# Designing a helical binder for a TetR family regulator

An arginine on one helix of the target, a TetR family transcriptional regulator from Gammaproteobacteria, offers a binder both a positive charge to pair with and a long stalk to lean on. An 82-residue minibinder is modelled against this site.

Target sequence: MAYLKKNERYNAILETAMKIITQEGIAAITARRIAHDANIAVGQIHHHFKSVGQLKAEALAKVTENLITKAQQTHQNESIINQITNIISPIEGEIGSVMRRLWNEAVFLAERDPDIKLAYKQSIQEWHKATTKLIGQAKQQQLITTRNCSELAWQLIALSCGFDSLAVIEEFRFDIDTIKKHIIKIICQKE

Starting binder: SEKIRAVLAERRYAQASHKQVIANLNRKIADVRRARRAAGYGDEELRREYLSLLHNRGKNHEDHANIMREIRAELAELRRQQ

The predicted pose of the binder on its target:
């Protein structure tokens, strides 16, 4: 009985933090804001999380994980090349704008906050692992000839992050089809 | 006012909760210190656990200070509005 209520309260606090991060950013989280939105006493947070910083970090990691998982599920029946382009390509629309802002904030905070730094590292490692796996599958199907799947995945992630950074200025935002063509050219490179 | 009384109640609960959390952390720190002494200070996992507990205690104090600061600011604003 007590175990189930504790697990449910942990999830409620975490989901509350995820909602605030998505809507307002990481800096909007305070213990009192979480307590208010989750309808709990402020002291309850520290029964489930070592600190507000840990809560922020876990919320960031979970939002990121959910987006990666959703992208994988959405495109799982497509060709392996298309799966790679979709996991690497920037997310379009309102969700993409939220994620660009969130990633930029996380990078800024990571220099000063070890919990955010760890969450950001883990999110990038998860993305890299998923991308490397898809590249390996494409290599196994003889669609690409890369000698190092892990290194190629890092190159694609760097490219995607670069496009996201440029897209803060609307005039520098490339359309998604152009970005996907660049990705395909890189992974299928005969040059 | 009813709002002021609610915020004062929140403050009392937060102070009691913080005291309990810190007491629990201090007990864990003392336990790990004893284990480290018994192991001759060479156990790397115990060293990492000790440092982690100290870090968590510090983070708890920071969170509490932020909560108290926010409560103090809200009380000042509510009293000004009376």
């Amino acid at each position: 009985m007590a175990y189930l209520k504790k697990n449910e309260r942990y999830n409620a606090i975490l989901e509350t933090a995820m909602k605030i991060i998505t809507q307002e950013g990481i800096a909007a989280i305070t213990a009192r804001r979480i307590a208010h939105d989750a309808n709990i006493a402020v002291g309850q947070i520290h029964h489930h999380f070592k600190s507000v910083g840990q809560l922020k970090a876990e919320a960031l990691a979970k939002v990121t994980e959910n987006l990666i998982t959703k992208a994988q599920q959405t495109h799982q029946n497509e060709s392996i090349i298309n799966q790679i382009t979709n996991i690497i390509s920037p997310i379009e629309g309102e969700i993409g704008s939220v994620m660009r802002r969130l990633w930029n904030e996380a990078v800024f905070l990571a220099e000063r906050d070890p919990d955010i730094k760890l969450a950001y590292k883990q999110s990038i490692q998860e993305w890299h692992k998923a991308t490397t796996k898809l590249i390996g599958q494409a290599k196994q199907q003889q669609l690409i000839t890369t000698r190092n799947c892990s290194e190629l995945a890092w190159q694609l992630i760097a490219l995607s992050c670069g496009f996201d950074s440029l897209a803060v200025i609307e005039e520098f935002r490339f359309d998604i089809d152009t970005i996907k063509k660049h990705i395909i050219k890189i992974i299928c490179q005969k040059e | 006012s009813e709002k002021i009384r609610a915020v004062l109640a929140e403050r009392r609960y937060a102070q009691a909760s913080h005291k309990q959390v810190i007491a629990n952390l201090n007990r864990k720190i003392a336990d790990v210190r004893r284990a480290r002494r018994a192991a001759g200070y060479g156990d790397e996992e115990l060293r990492r656990e000790y440092l982690s507990l100290l870090h968590n205690r510090g983070k708890n104090h920071e969170d509490h200070a932020n909560i108290m600061r926010e409560i103090r600011a809200e009380l000042a604003e509510l009293r000004r509005q009376q």

Every structure and binding effect here comes from computation, with nothing measured. Each candidate is made from the current lead, initially the starting binder, and compared with it. Mutations are always in the binder and come in pairs, so their individual contributions remain inferences.

## Around the target's Arg32

What happens with Ser17 to Asn and Glu70 to Leu? Ser17, on the binder's first helix, grazes the target's Gly43 and His47. Glu70, on the second, rests against the target's Thr30 and Arg32.

Result: The candidate ranks far lower and cannot be placed reliably on the target. Leucine removes a negative charge beside the arginine, which may contribute.

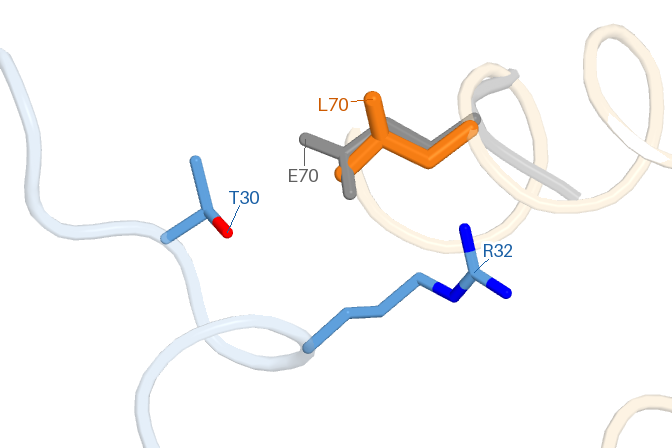
Glu70 to Leu, overlaid on the lead's pose near target Thr30 and Arg32, with the old side chain gray, the new one orange and the target blue. Dashes in these pictures mark polar contacts in a single prediction; the text follows the consensus of the predictions, so the two can differ.

How do Ala14 to Arg and Glu74 to Asp fare? Ala14 lightly brushes the target's Val42, while Glu74 forms a salt bridge with its Arg32.

Result: The pair is predicted to weaken binding greatly, and the binder's position becomes uncertain. Arginine may crowd the space alanine occupies, and the shorter aspartate may not reach Arg32.

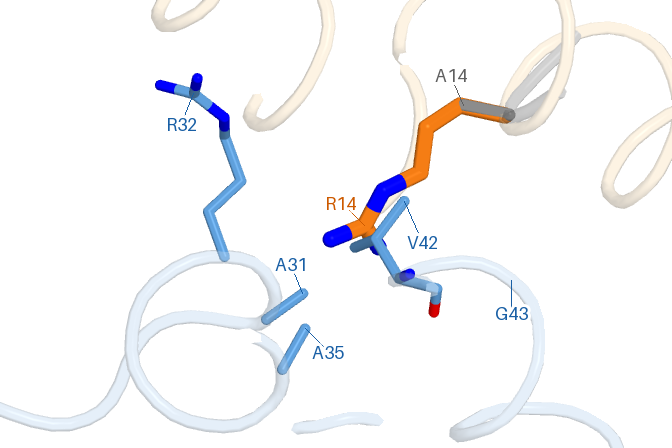
Ala14 to Arg, overlaid on the lead's pose near target Arg32, Val42 and Gly43.

## The target's His46 and the nearby loop

What follows from Asn60 to Arg and Asp63 to Pro, both in the second helix? Asn60 hydrogen-bonds to the backbone of the target's Lys50. Asp63 nestles against the target's His46, Ser51 and Val52, hydrogen-bonding to the histidine and the valine's backbone.

Result: The modelled interaction gets much weaker, with no dependable arrangement. Proline cannot supply aspartate's hydrogen bonds and tends to kink helices.

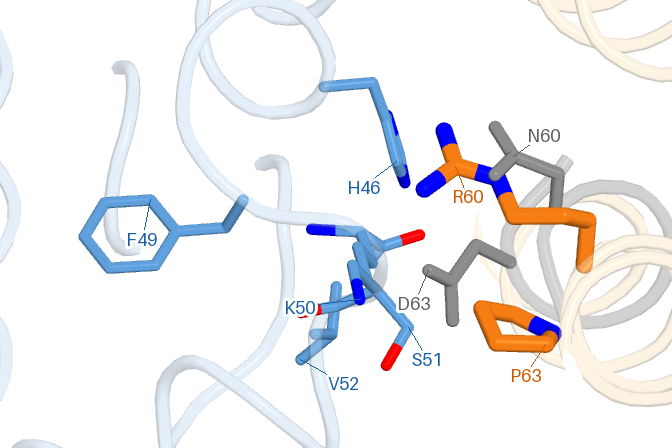
Asp63 to Pro and Asn60 to Arg, overlaid on the lead's pose near target His46, Lys50 and Val52.

What about Asn56 to Thr and Lys59 to Arg? On the same helix, Asn56 lies against the target's Lys50, and Lys59 against its Ser51.

Result: This candidate ranks higher and becomes the current lead. Both contacts persist, and Arg59 adds salt bridges to the target's Asp113 and Asp115. The binder's His55 now meets target Pro114 and hydrogen-bonds to Asp115, although Asp63 leaves Ser51. Arginine's broad charged tip plausibly suits this acidic patch, but threonine may share the credit.

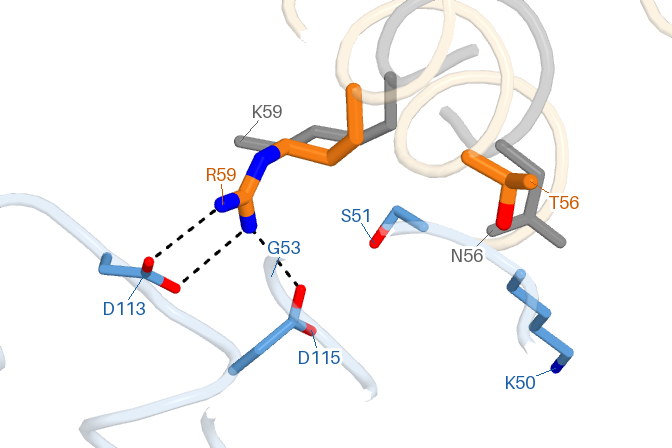
Lys59 to Arg and Asn56 to Thr beside target Lys50, Ser51, Asp113 and Asp115.

How does Ser17 to Asn combine with Asp63 to Pro? Ser17 skims the target's Gly43, and Asp63 hydrogen-bonds to its His46 and Val52 backbone.

Result: The combination is predicted to be severely damaging, leaving the docking unresolved. Proline again seems the likelier cause, though Asn17 has also appeared in a much weaker candidate.

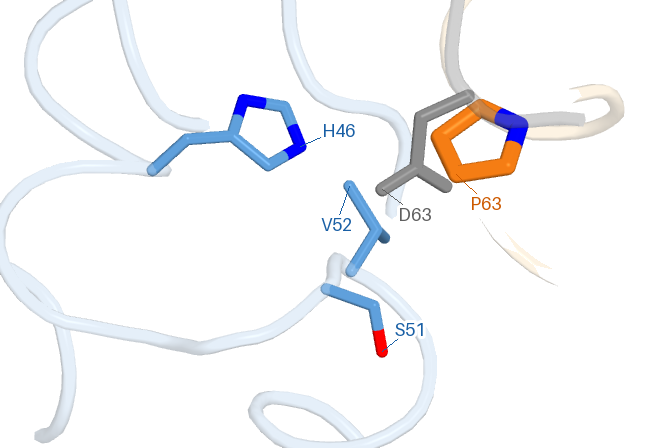
Asp63 to Pro, overlaid on the lead's pose near target His46, Ser51 and Val52.

What do Asn60 to Tyr and Ile71 to Phe do? Asn60 bonds to the target's Lys50 backbone, and Ile71 leans on its Arg32.

Result: The candidate ranks lower. Tyr60 touches target His46 and Lys50 and hydrogen-bonds to the His46 backbone instead, while Phe71 stays against Arg32. Arg59 gains a hydrogen bond to target Ser51 but loses Asp113, and His55 loses Pro114 and Asp115. The rings may nudge the helix away from the acidic patch.

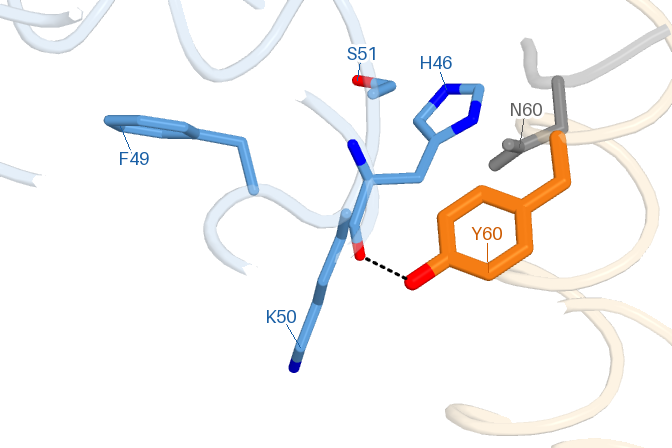
Asn60 to Tyr beside target His46, Lys50 and Ser51.

## The target's Ala41 to Gly43

What comes of Tyr13 to Glu and Ile71 to Val? Tyr13, on the first helix, touches the target's Ala41 in the starting design but has no stable contact in the current lead. Ile71 sits against the target's Arg32.

Result: These mutations are predicted to strengthen binding, and both join the current lead. Glu13 rests on Ala41 and hydrogen-bonds to the target's Gly43 backbone, while Val71 keeps the Arg32 contact. A carboxylate is a good acceptor for an exposed backbone NH, which may explain the gain, though the smaller valine could also help.

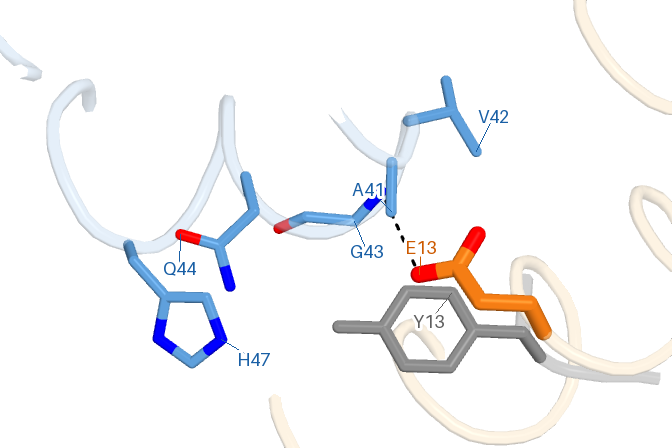
Tyr13 to Glu beside target Ala41, Val42 and Gly43.

How do Glu13 to Ile and Ser52 to Phe compare? Glu13 engages the target's Ala41 and Gly43, and Ser52, on the second helix, only just reaches its Lys50.

Result: The modelled interaction gets weaker. Phe52 settles against Lys50, but Ile13 makes no lasting contact. The added nonpolar surface apparently does not repay the lost hydrogen bond.

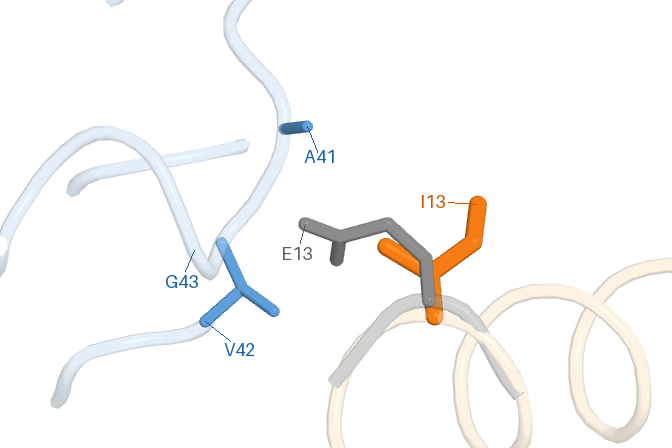
Glu13 to Ile beside target Ala41, Val42 and Gly43.

What is the effect of Glu13 to Trp and Ala14 to Met? Glu13 bonds to the target's Gly43 backbone, and Ala14 grazes its Val42.

Result: Ranking far lower, this candidate has no trustworthy placement. Tryptophan lacks glutamate's acceptor oxygens, and the extra bulk at neighbouring positions may hold the helix off the target.

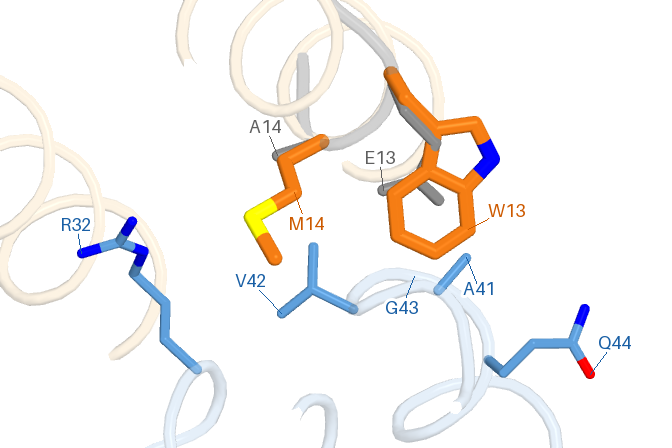
Glu13 to Trp and Ala14 to Met, overlaid on the lead's pose near target Ala41, Val42 and Gly43.

## Along the binder's second helix

What happens with Val71 to Phe and Glu74 to Ala? Both original residues meet the target's Arg32, the valine by close contact and the glutamate by a salt bridge.

Result: The pair is predicted to weaken binding. Phe71 still lies against Arg32, but Ala74 hardly reaches it and Ile67 loses it. Glu70 gains hydrogen bonds to target Thr30 and the Ala31 backbone, while the links from His55 to Asp115 and Arg59 to Asp113 disappear. Those distant losses accompanied Phe71 before, suggesting that the ring shifts the helix. The missing salt bridge may add to the cost.

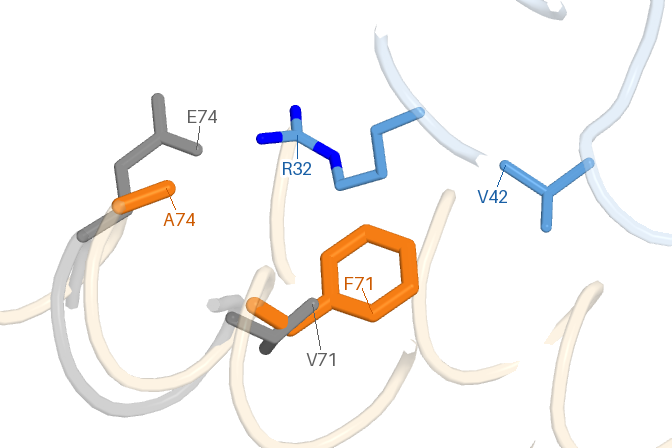
Val71 to Phe and Glu74 to Ala beside target Arg32 and Val42.

Where do Ser52 to Arg and Asp63 to Ala lead? Ser52 brushes the target's Lys50, and Asp63 hydrogen-bonds to its His46 and Val52.

Result: The candidate ranks much lower, and its binding mode is unclear. Alanine suits helices, so aspartate's own bonds probably matter beyond any distortion from proline. Arg52 might also repel Lys50.

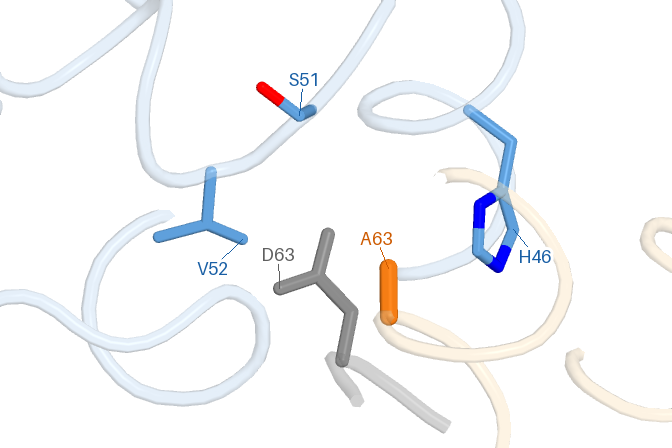
Asp63 to Ala beside target His46, Ser51 and Val52.

How do His55 to Asn and Ile67 to Gln fare? His55 meets the target's Pro114 and Asp115, while Ile67 fits among its Ala31, Arg32 and Val42.

Result: The modelled interaction gets far weaker. Asn55 has no consistent contact, Gln67 keeps Arg32 and Val42 but loses Ala31, and Glu13 lets go of target Ala41 and Gly43. A polar amide likely suits this largely nonpolar spot poorly, and asparagine may be too short to replace histidine.

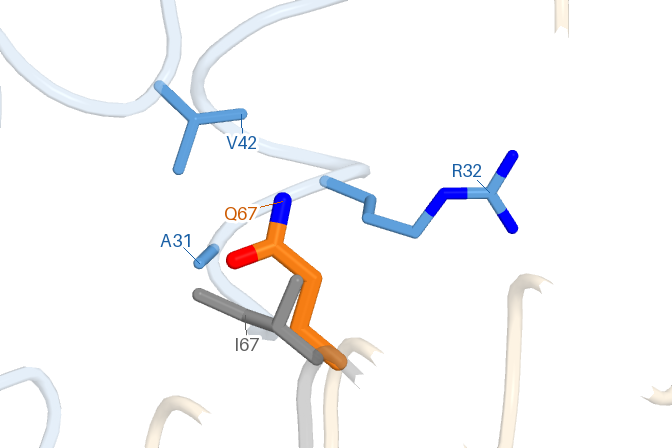
Ile67 to Gln beside target Ala31, Arg32 and Val42.

What about Asn60 to Asp and Glu74 to Tyr? Asn60 bonds to the target's Lys50 backbone, and Glu74 pairs with its Arg32.

Result: A large drop in rank follows, without a reliable model of the complex. Aspartate cannot donate a hydrogen bond to a backbone carbonyl as asparagine can, and tyrosine gives up the salt bridge. Either could be responsible.

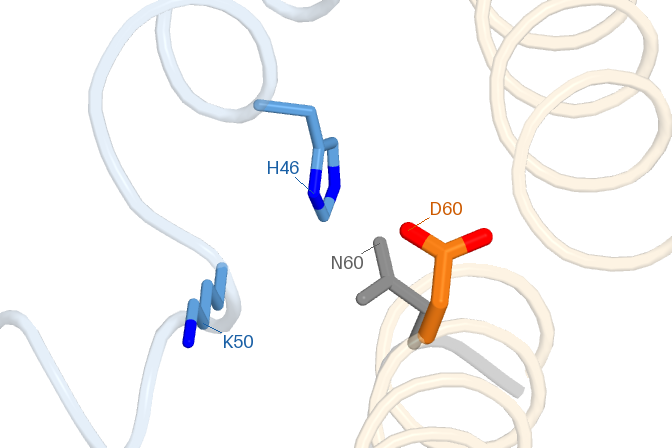
Asn60 to Asp beside target His46 and Lys50.

What do Ala14 to Lys and Asp63 to Glu do? Ala14 skims the target's Val42, and Asp63 bonds to its His46 and Val52.

Result: They are predicted to be highly damaging, and the binder's orientation is uncertain. Glutamate keeps the charge but may overshoot aspartate's partners. Lysine, like arginine and methionine, may be too large for position 14.

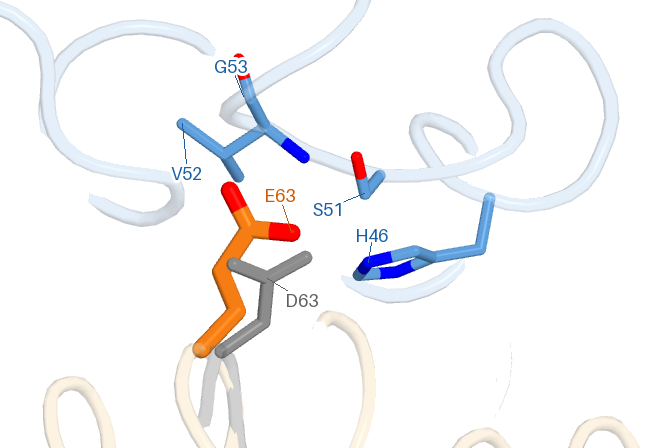
Asp63 to Glu, overlaid on the lead's pose near target His46, Ser51 and Val52.

## The first helix and the Arg32 patch

What follows from Glu13 to Trp and Glu70 to Ser? Glu13 contacts the target's Ala41 and Gly43, and Glu70 its Thr30 and Arg32.

Result: Binding is predicted to weaken sharply, with no clear docking position. Tryptophan presumably forfeits the Gly43 bond, and serine, like leucine, removes an acid beside Arg32.

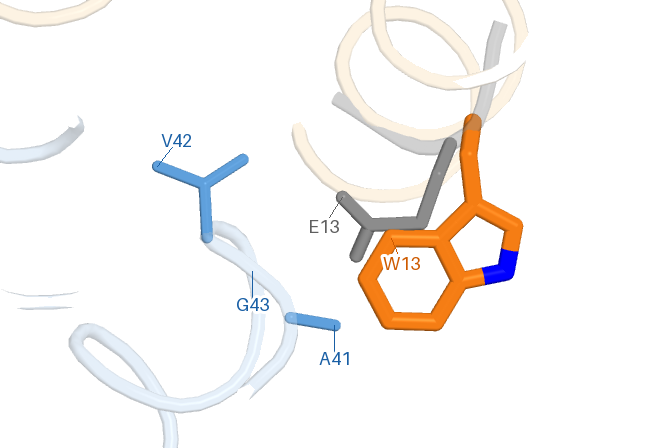
Glu13 to Trp, overlaid on the lead's pose near target Ala41, Val42 and Gly43.

How does Glu10 to Arg combine with Val71 to Leu? Glu10 forms a salt bridge from the first helix to the target's Arg32, which Val71 also touches.

Result: This candidate ranks far lower and cannot be positioned with confidence. Turning attraction into repulsion is the likeliest explanation, though leucine's part is unknown.

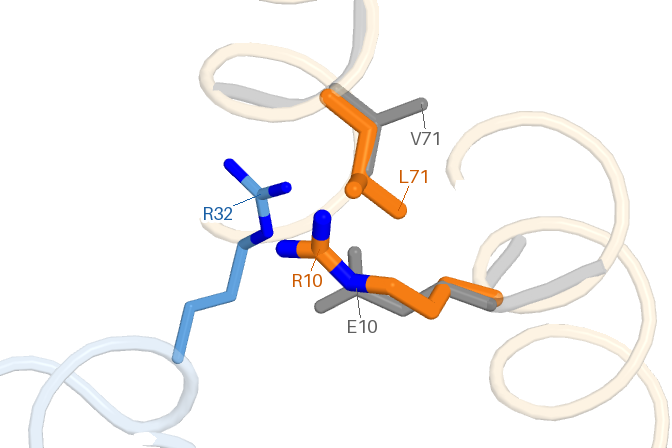
Glu10 to Arg and Val71 to Leu, overlaid on the lead's pose near target Arg32.

What comes of Glu10 to Met and Glu13 to Ala? These glutamates bond to the target's Arg32 and Gly43, respectively.

Result: The modelled interaction gets much weaker, and its geometry is unresolved. Neither replacement can reproduce those polar links, which probably leaves the first helix poorly anchored.

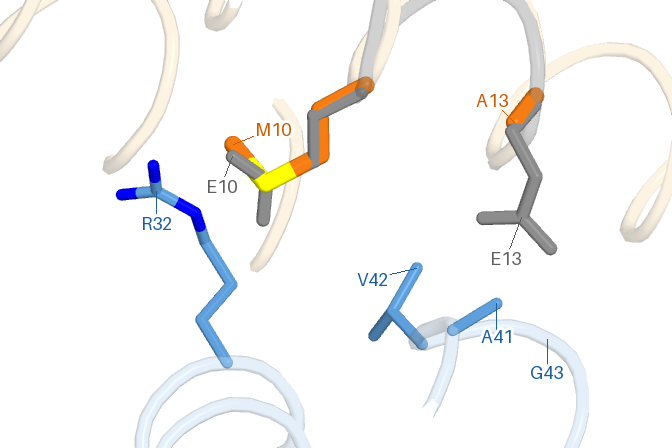
Glu13 to Ala and Glu10 to Met, overlaid on the lead's pose near target Arg32, Ala41 and Gly43.

What happens with Glu10 to Asp and Glu13 to Arg? Glu10 pairs with the target's Arg32, and Glu13 meets its Ala41 and Gly43.

Result: The candidate ranks far lower. Neither new residue holds on to the target, and the links from His55 to Asp115 and Arg59 to Asp113 are lost. Aspartate seems too short despite its charge, and arginine's side chain cannot accept a backbone hydrogen bond.

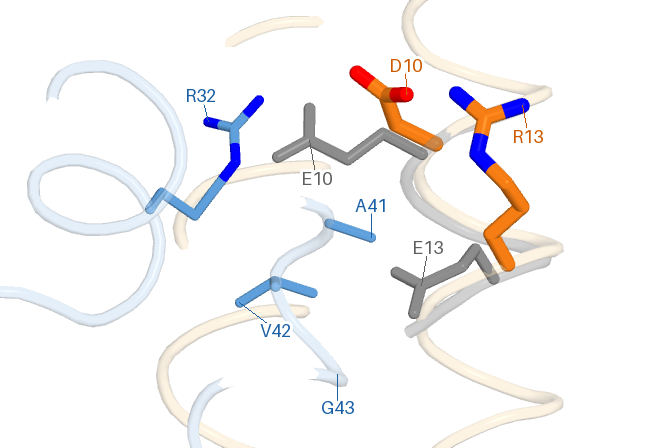
Glu13 to Arg and Glu10 to Asp beside target Arg32, Ala41 and Gly43.

## The interface as a whole

The best design carries Tyr13 to Glu, Asn56 to Thr, Lys59 to Arg and Ile71 to Val. It ranks far higher than the starting binder, and its interface is predicted with confidence.

Final binder: SEKIRAVLAERREAQASHKQVIANLNRKIADVRRARRAAGYGDEELRREYLSLLHTRGRNHEDHANIMREVRAELAELRRQQ

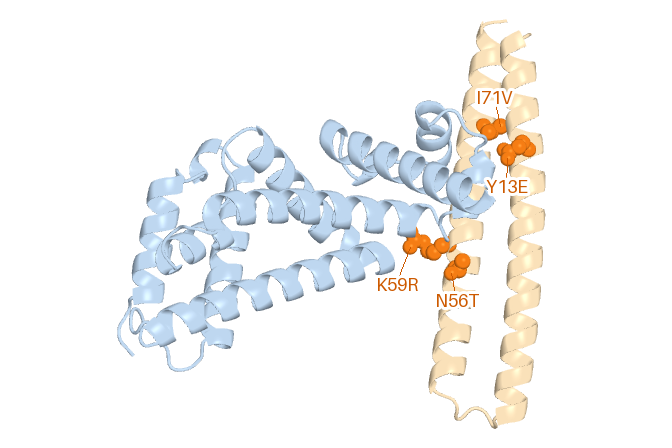
The final complex, with the target pale blue, the binder pale orange and side chains that differ from the start as orange spheres.

The predictions favor surrounding the target's Arg32 with glutamates at binder positions 10, 70 and 74, alongside nonpolar Ile67, which also meets target Ala31 and Val42, and a compact Val71. They favor precise hydrogen bonding from Glu13 to the target's Gly43 backbone, Asn60 to its Lys50 backbone, and Asp63 to its His46 and Val52. Farther along, Thr56 rests on target Lys50, while Arg59 and His55 suit the acidic stretch from Asp113 to Asp115.

Within the limits of paired mutations, the predictions argue against bulk at position 14, an aromatic ring at 71, a polar residue at 67 and replacing Asp63. They also discourage neutralizing or reversing the acids around Arg32, or swapping glutamate and aspartate, since reach appears to matter along with charge.